The target is a bacterial aldehyde-activating protein.

Target sequence: MKTTYHDSCHCGAVRYAAALDLSEGVRRCNCSYCAKTRYAKAFTGDDELTILAGKEMLADYRGPDSVWPEDHIHHRFCTRCGVQVFSRGYLENFGGWFYAVNTATLDDASDEELAAAPIIYENGREDRQEEAPAVTSYL

Starting nanobody binder, numbered sequentially along the chain: QLQLVESGGGLVQAGGSLRLSCTASGSTLRMGWFRQGPGKEREFVAYIKISDGSTYYADSVKGRFTISRDNAKNTLYLQMNSLKSEDTAVYYCAALYSPRGINITVWGKGTRVTVSS

In silico complex, binder last:
Amino acid sequence: MKTTYHDSCHCGAVRYAAALDLSEGVRRCNCSYCAKTRYAKAFTGDDELTILAGKEMLADYRGPDSVWPEDHIHHRFCTRCGVQVFSRGYLENFGGWFYAVNTATLDDASDEELAAAPIIYENGREDRQEEAPAVTSYL
Amino acid sequence: QLQLVESGGGLVQAGGSLRLSCTASGSTLRMGWFRQGPGKEREFVAYIKISDGSTYYADSVKGRFTISRDNAKNTLYLQMNSLKSEDTAVYYCAALYSPRGINITVWGKGTRVTVSS
Repeated sequence: MKTTYHDSCHCGAVRYAAALDLSEGVRRCNCSYCAKTRYAKAFTGDDELTILAGKEMLADYRGPDSVWPEDHIHHRFCTRCGVQVFSRGYLENFGGWFYAVNTATLDDASDEELAAAPIIYENGREDRQEEAPAVTSYL
Repeated sequence: QLQLVESGGGLVQAGGSLRLSCTASGSTLRMGWFRQGPGKEREFVAYIKISDGSTYYADSVKGRFTISRDNAKNTLYLQMNSLKSEDTAVYYCAALYSPRGINITVWGKGTRVTVSS
């Protein structure tokens, strides 16, 4: 069941609401972007995230791999504190645009809720996102 | 840096066929084709995922174009059938690869395809 969470960057300038079902899993990927940002992400639909404040404080980062249909990803971060808050992507096979939400920004998720969420590992380094990599303990 | 060398472009009559080739100088994660027609932005055509051989096509070419790869030669092919004037473009080979654990996309210089009516 989806729950609406309220999210913020560290300095508070960027605030948003996201409807998520954490029982669907929190994804951790070994690709270089996710490894470098320590990104624990939950997916939701394009209409399930609402920016409440600080839209003007969001920058857009598109990696050198962001030209392929399945990896057309826009990573958003607060220009004041540097926190990566969410990504917006396009997946043709899933009907279009979606959000990946940094679960570290969920201000009203309890520690127990976050701990109970299943972890789904992805092998982005080898372009095998449907599979876990051989080594996950550092992710 | 990984190098991509395209070949096989040329002039062809509408309804005809042409095969493009692209040879990569090393290992890749994906290989594919993009094209840029006169006055248009570069657009996706097709790609193949090296890990499992799965293929993906833009709607505009589906059923007419076939992407394939010879793994032993690191060579990507695009078989283009039933060509139309709107297929006229510079075709660019592209590859995703991981030189230092960072996935990046590299581009070939392109090969021109002209479809005459």

All structures and outcomes described here are computed predictions, and none has been checked by experiment.

The first design puts leucine in place of the binder's Lys49 and scores far below the starting sequence. The lysine forms a salt bridge with target Glu130 and a hydrogen bond to the backbone of target Asp127. Leucine can do neither, which probably explains why no reliable binding arrangement emerges. The starting sequence remains the current lead.

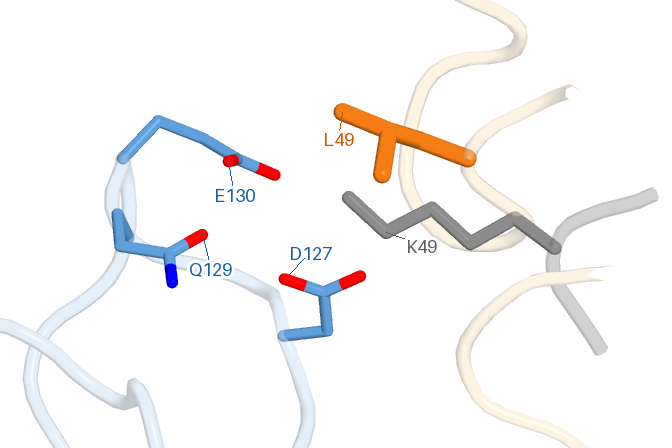
Leucine in place of Lys49, with the old side chain gray, the new one orange, and target Asp127, Gln129 and Glu130 blue. In every panel, a dashed line is a polar contact in that particular model; the discussion ignores those that don't recur across predictions.

Valine in place of Arg30, methionine in place of Tyr47, tryptophan in place of Asn103 and isoleucine in place of Thr105 together bring a large predicted loss. In the current lead, Arg30 pairs with target Asp71 and Asp127, while the other edited residues all make hydrogen bonds across the interface. The new complex is too uncertain to interpret, but trading so much polar chemistry for hydrophobic groups plausibly suits this acidic surface poorly.

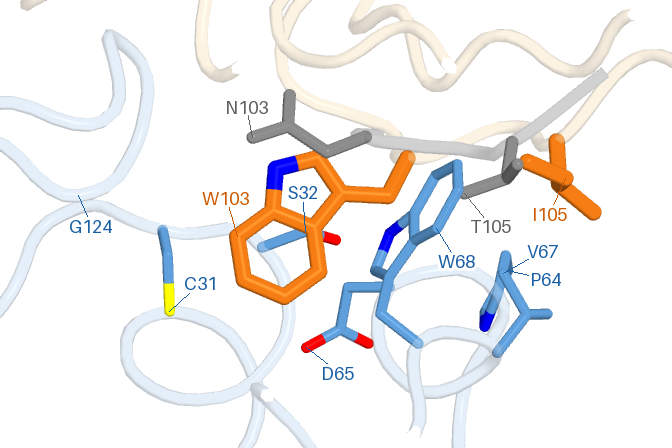
Isoleucine in place of Thr105 and tryptophan in place of Asn103, with target Ser32, Pro64, Trp68 and Gly124.

A design with aspartate in place of Ser51, tryptophan in place of Ala94, valine in place of Ile104 and phenylalanine in place of Thr105 also ranks far worse. Binder Ala94 and Thr105 lie against target Trp68, so large rings here might crowd it. Ser51 and Ile104 touch target Arg128 and Pro64, respectively, and without a dependable structure the cause stays open.

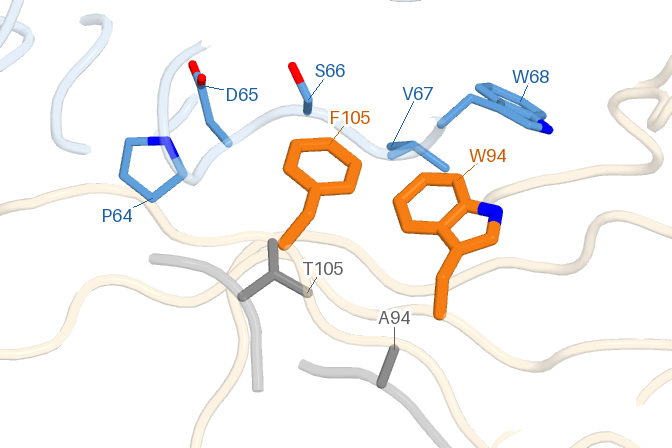
Phenylalanine in place of Thr105 and tryptophan in place of Ala94, with target Pro64 through Trp68.

Histidine in place of Arg30, asparagine in place of both Leu96 and Ile102, and methionine in place of Thr105 are expected to reduce affinity sharply. Histidine is shorter than arginine and mostly neutral, so it is unlikely to preserve the salt bridges. The edits also remove binder Leu96's nonpolar surface beside target Asp65 and Trp68, though where this binder would sit is unclear.

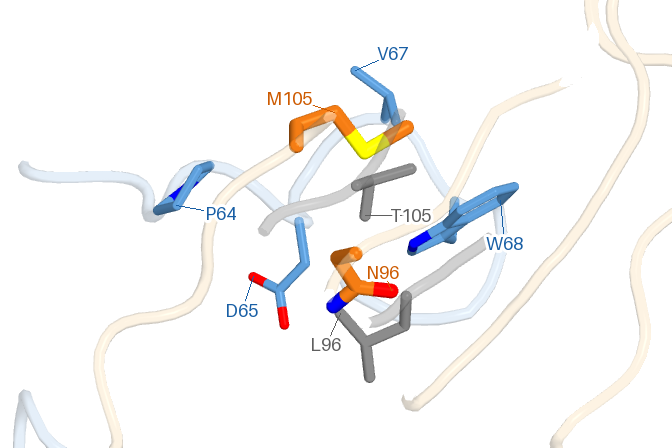
Methionine in place of Thr105 and asparagine in place of Leu96, with target Pro64, Asp65, Val67 and Trp68.

With asparagine in place of Arg30, glutamine in place of Ser51, glutamate in place of Tyr56 and methionine in place of Ala94, the binder scores far below the current lead. No trustworthy complex results. Charge offers a possible reason: the binder loses the arginine facing target Asp71 and Asp127, and gains an acid where Tyr56 meets target Glu70.

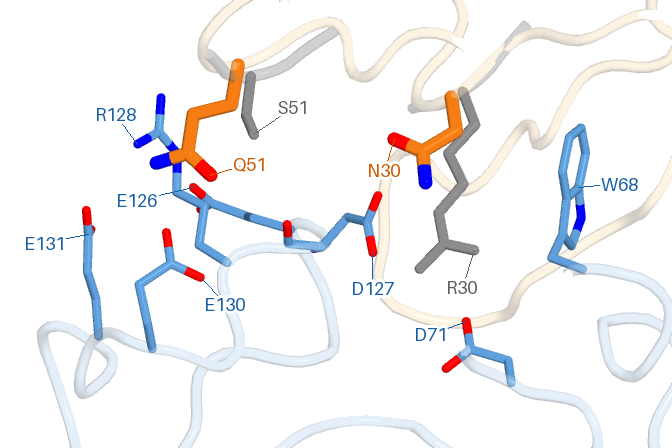
Asparagine in place of Arg30 and glutamine in place of Ser51, overlaid on the earlier design's pose, with target Trp68, Asp71, Asp127 and Arg128.

Asparagine in place of Asp52 leaves the ranking essentially unchanged. The aspartate sits near the like charge of target Glu130, and the neutral amide removes that pairing without forming a lasting contact of its own. Any repulsion here seems to cost little, and the edit is not kept.

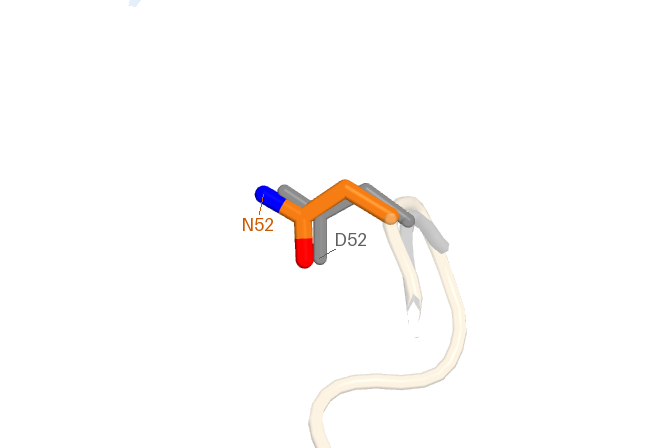
Asparagine in place of Asp52, with no target residue near enough to draw.

Tryptophan in place of Gly32 is predicted to make the nanobody bind more weakly. The glycine only grazes target Trp68. The new ring reaches target Val67, but binder Arg30 and Ala94 lose contact with Trp68, and Tyr47 with target Pro69. Despite new contacts at target Asp127, the bulk appears to disturb a fit that relies on the space glycine leaves.

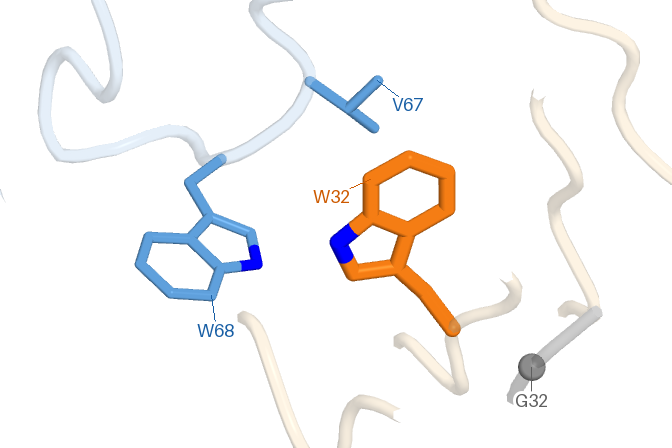
Tryptophan in place of Gly32, with target Val67 and Trp68.

Arginine in place of Tyr47 ranks better than the current lead. Tyrosine offers target Glu70 a hydrogen bond, whereas arginine forms a salt bridge with it and still lies against target Trp68. Adding a complementary charge while keeping that packing apparently outweighs the loss of other contacts, including a hydrogen bond from binder Thr105 to target Pro64. This design becomes the current lead.

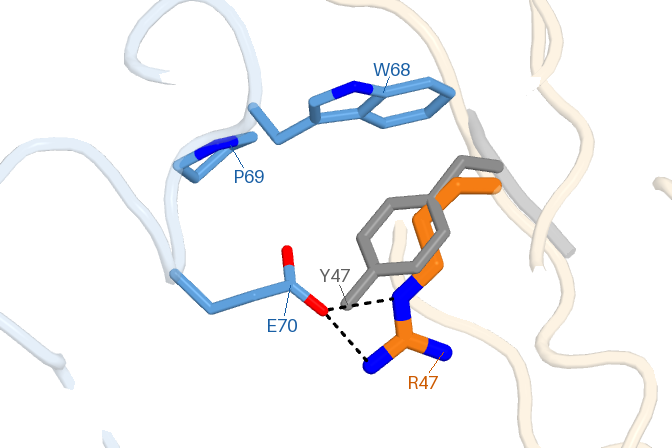
Arginine in place of Tyr47, with target Trp68, Pro69 and Glu70.

On this background, tyrosine in place of Ile104 gives a predicted loss. Neither side chain holds a steady contact with the target here, but the neighboring binder Asn103 loses its hydrogen bond to the backbone of target Gly124 and its contact with Arg125. The effect may therefore be indirect, through a shift in the binder's loop.

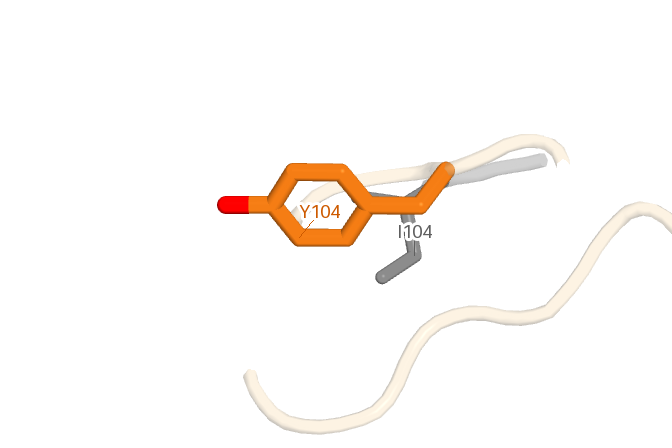
Tyrosine in place of Ile104, with no target residue within drawing range.

Histidine in place of Arg30, valine in place of Arg47, glutamine in place of Gly101 and glutamate in place of Asn103 yield a design that ranks far worse. It gives up the arginines that pair with target Glu70, Asp71 and Asp127, and adds a negative charge. A charge mismatch is a reasonable inference, although the binder cannot be placed reliably enough to check it.

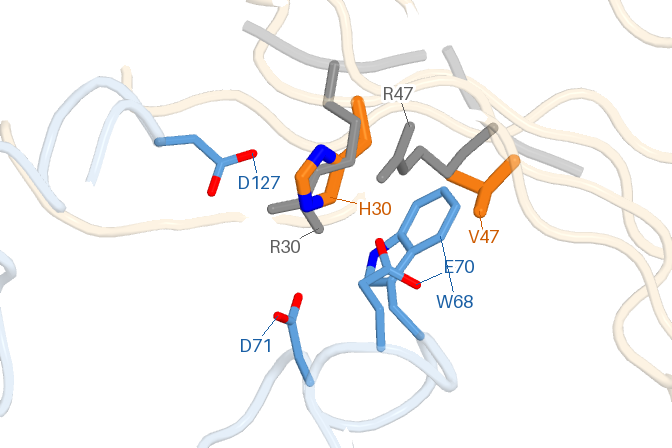
Histidine in place of Arg30 and valine in place of Arg47, with target Trp68, Glu70, Asp71 and Asp127.

Serine in place of Asn103 is expected to reduce affinity. Asparagine hydrogen-bonds to the backbone of target Gly124 and rests against Arg125, while the shorter serine merely brushes target Ser32 and Asp65. The loop seems to lose an anchor, and the current lead stands.

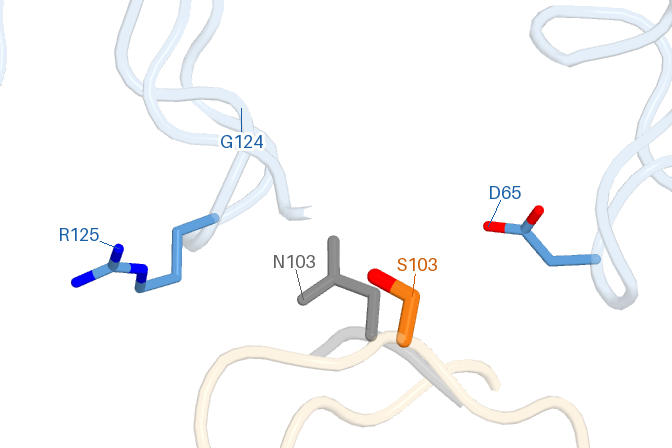
Serine in place of Asn103, with target Asp65, Gly124 and Arg125.

Asparagine in place of Ser98, arginine in place of Ile102, serine in place of Asn103 and valine in place of Thr105 together score above the current lead. Binder Asn98 gains a hydrogen bond to the backbone of target Arg125. Val105 gives up threonine's hydrogen bond to target Trp68 but fits against Asp65, Val67 and Trp68. Ser103 now meets target Asp65, and Arg102 only skims target Ser32.

Since Ser103 alone is unfavorable, its companions probably compensate, perhaps by anchoring the loop in a new way, but no single edit can take the credit. All four join Arg47 in the new current lead.

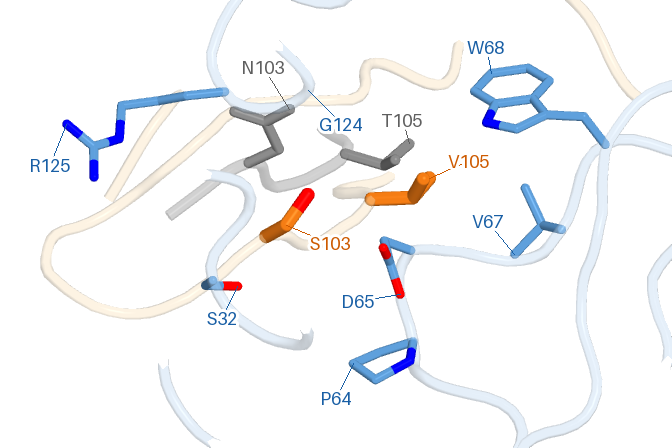
Valine in place of Thr105 and serine in place of Asn103, with target Asp65, Val67, Trp68, Gly124 and Arg125.

Tyrosine in place of Ile104, tried in the revised loop, ranks worse. Here the isoleucine rests on target Pro64. Tyrosine finds no stable partner, and binder Val105 loses contact with target Trp68. In both backgrounds, then, the larger ring seems to unsettle a neighbor.

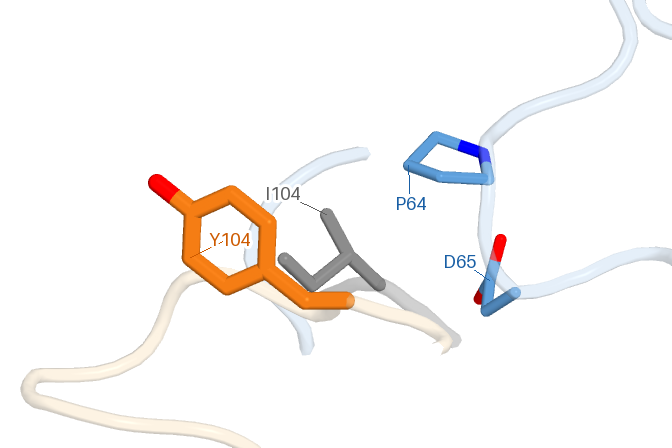
Tyrosine in place of Ile104, with target Pro64 and Asp65.

Glycine in place of Arg100 produces a large predicted loss. Neither residue has a persistent target contact, so direct interactions do not explain it. Elsewhere the contacts reshuffle, with binder Leu29 and Arg30 losing their packing against target Asp127. Greater loop flexibility or the loss of positive charge could be responsible.

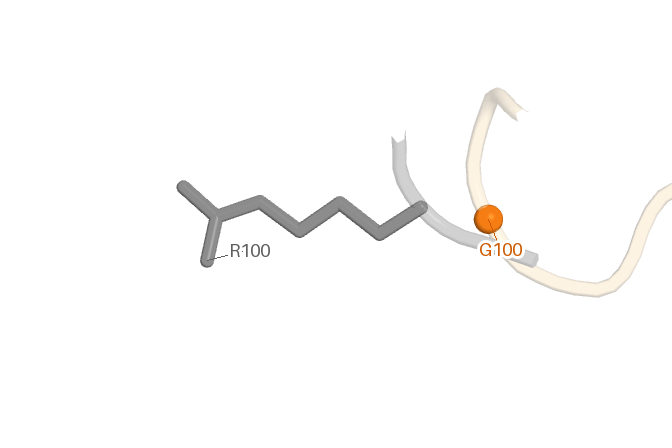
Glycine in place of Arg100, with no target residue close enough to show.

With tyrosine back in place of Arg47, the binder is predicted to bind much more weakly. Tyrosine still touches target Trp68 and Glu70, but the salt bridge disappears, and binder Tyr56 parts from target Glu92. This reversal supports the inference that position 47 benefits from charge as well as packing.

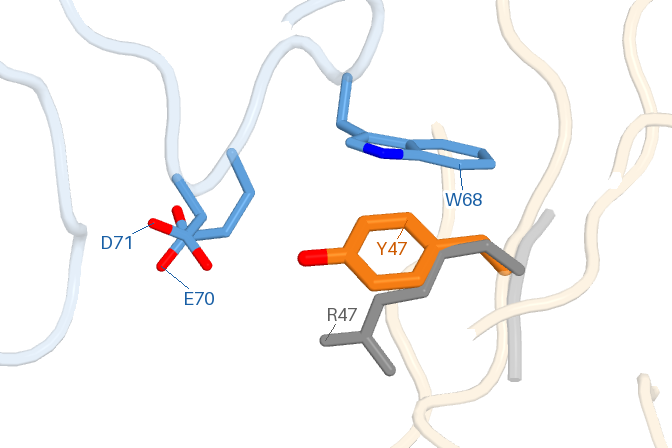
Tyrosine in place of Arg47, with target Trp68, Glu70 and Asp71.

A design combining tyrosine in place of Arg47, lysine in place of Leu96, isoleucine in place of Arg102 and asparagine in place of Ser103 scores below the current lead. Binder Lys96 forms salt bridges with target Asp65, Asp71 and Asp127, while Tyr47 offers target Glu70 only a hydrogen bond. The loss is smaller than with Tyr47 alone, so the other edits may partly offset it, though the lysine's share is not isolated.

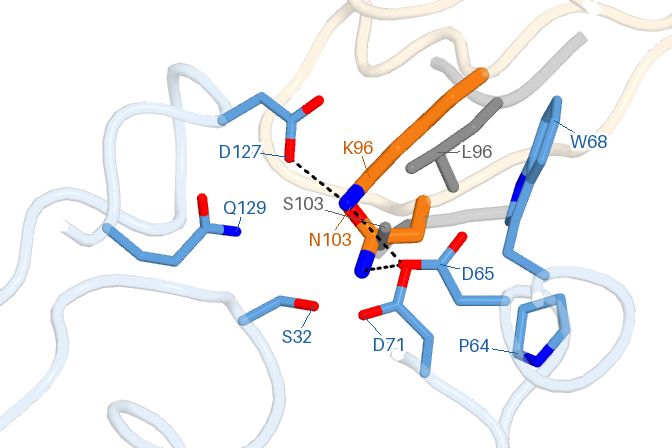
Lysine in place of Leu96 and asparagine in place of Ser103, with target Ser32, Asp65, Trp68, Asp71 and Asp127.

Arginine in place of both Lys49 and Gly101, serine in place of Arg102 and tyrosine in place of Ser103 are expected to reduce affinity greatly. Binder Arg49 gains salt bridges with target Asp127 and Glu130, and Tyr103 hydrogen-bonds to the backbone of target Gly124. However, Arg101 approaches the like charge of target Arg125, and Val105 loses target Asp65 and Trp68. Those costs may outweigh the attractive new contacts.

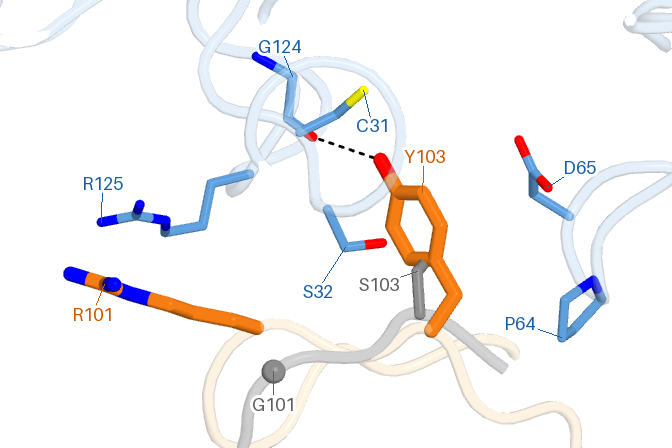
Tyrosine in place of Ser103 and arginine in place of Gly101, with target Cys31, Pro64, Asp65, Gly124 and Arg125.

Glutamine in place of Leu29, leucine in place of Arg47, histidine in place of Leu96 and asparagine in place of Ser103 rank far worse as a set. Binder Leu47 keeps contact with target Trp68 but cannot form the salt bridge to Glu70. Tyr56 also loses target Glu92, and Val105 loses Trp68. New hydrogen bonds from Asn103 to target Ser32 and Asp65 apparently do not make up the difference.

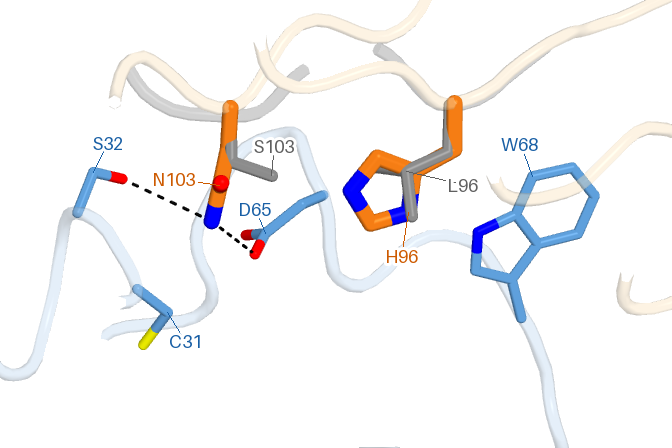
Asparagine in place of Ser103 and histidine in place of Leu96, with target Cys31, Ser32, Asp65 and Trp68.

The best design overall carries Arg47, Asn98, Arg102, Ser103 and Val105. It ranks far better than the start, and its interface is predicted with confidence.

Its sequence: QLQLVESGGGLVQAGGSLRLSCTASGSTLRMGWFRQGPGKEREFVARIKISDGSTYYADSVKGRFTISRDNAKNTLYLQMNSLKSEDTAVYYCAALYNPRGRSIVVWGKGTRVTVSS

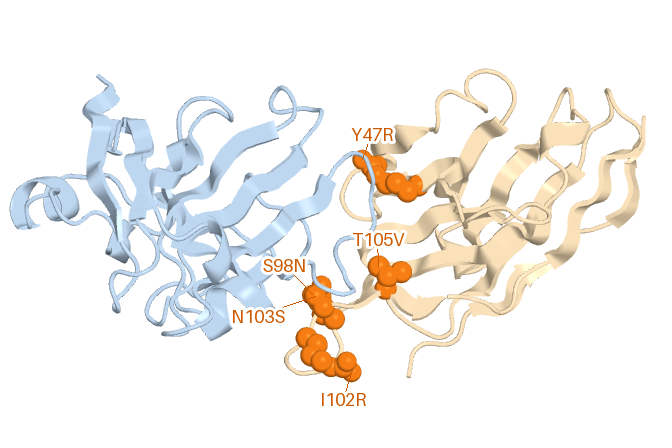
The whole final complex, with the target pale blue, the binder pale orange, and side chains that differ from the start as orange spheres.

The predictions favor a binder that surrounds target Trp68 and meets the nearby acids with long, positive side chains. Binder Arg47, paired with target Glu70, has the clearest support, from single edits in both directions. Binder Arg30 serves target Asp71 and Asp127, although it is only ever replaced alongside other edits. Single edits also favor keeping the binder's Lys49 and Arg100.

Around these charges, the favored binder supplies close packing: Phe34 and Val105 against target Val67 and Trp68, Phe44 against target Pro69, Ile104 against target Pro64, Leu96 and Ser103 against target Asp65, and Leu29 against target Glu126 and Asp127. Polar residues complete the interface, with binder Ser51 and Asn98 hydrogen-bonding to the target backbone at Asp127 and Arg125, and Tyr56 to target Glu92.

The predictions disfavor removing the binder's charged anchors or placing large rings at positions 32 and 104. Less certainly, since the evidence comes from combined edits, they disfavor bulk at binder positions 94 and 105 and a positive charge at 101, beside target Arg125. Extra contacts seem to be worth little when they disturb the fit around target Trp68.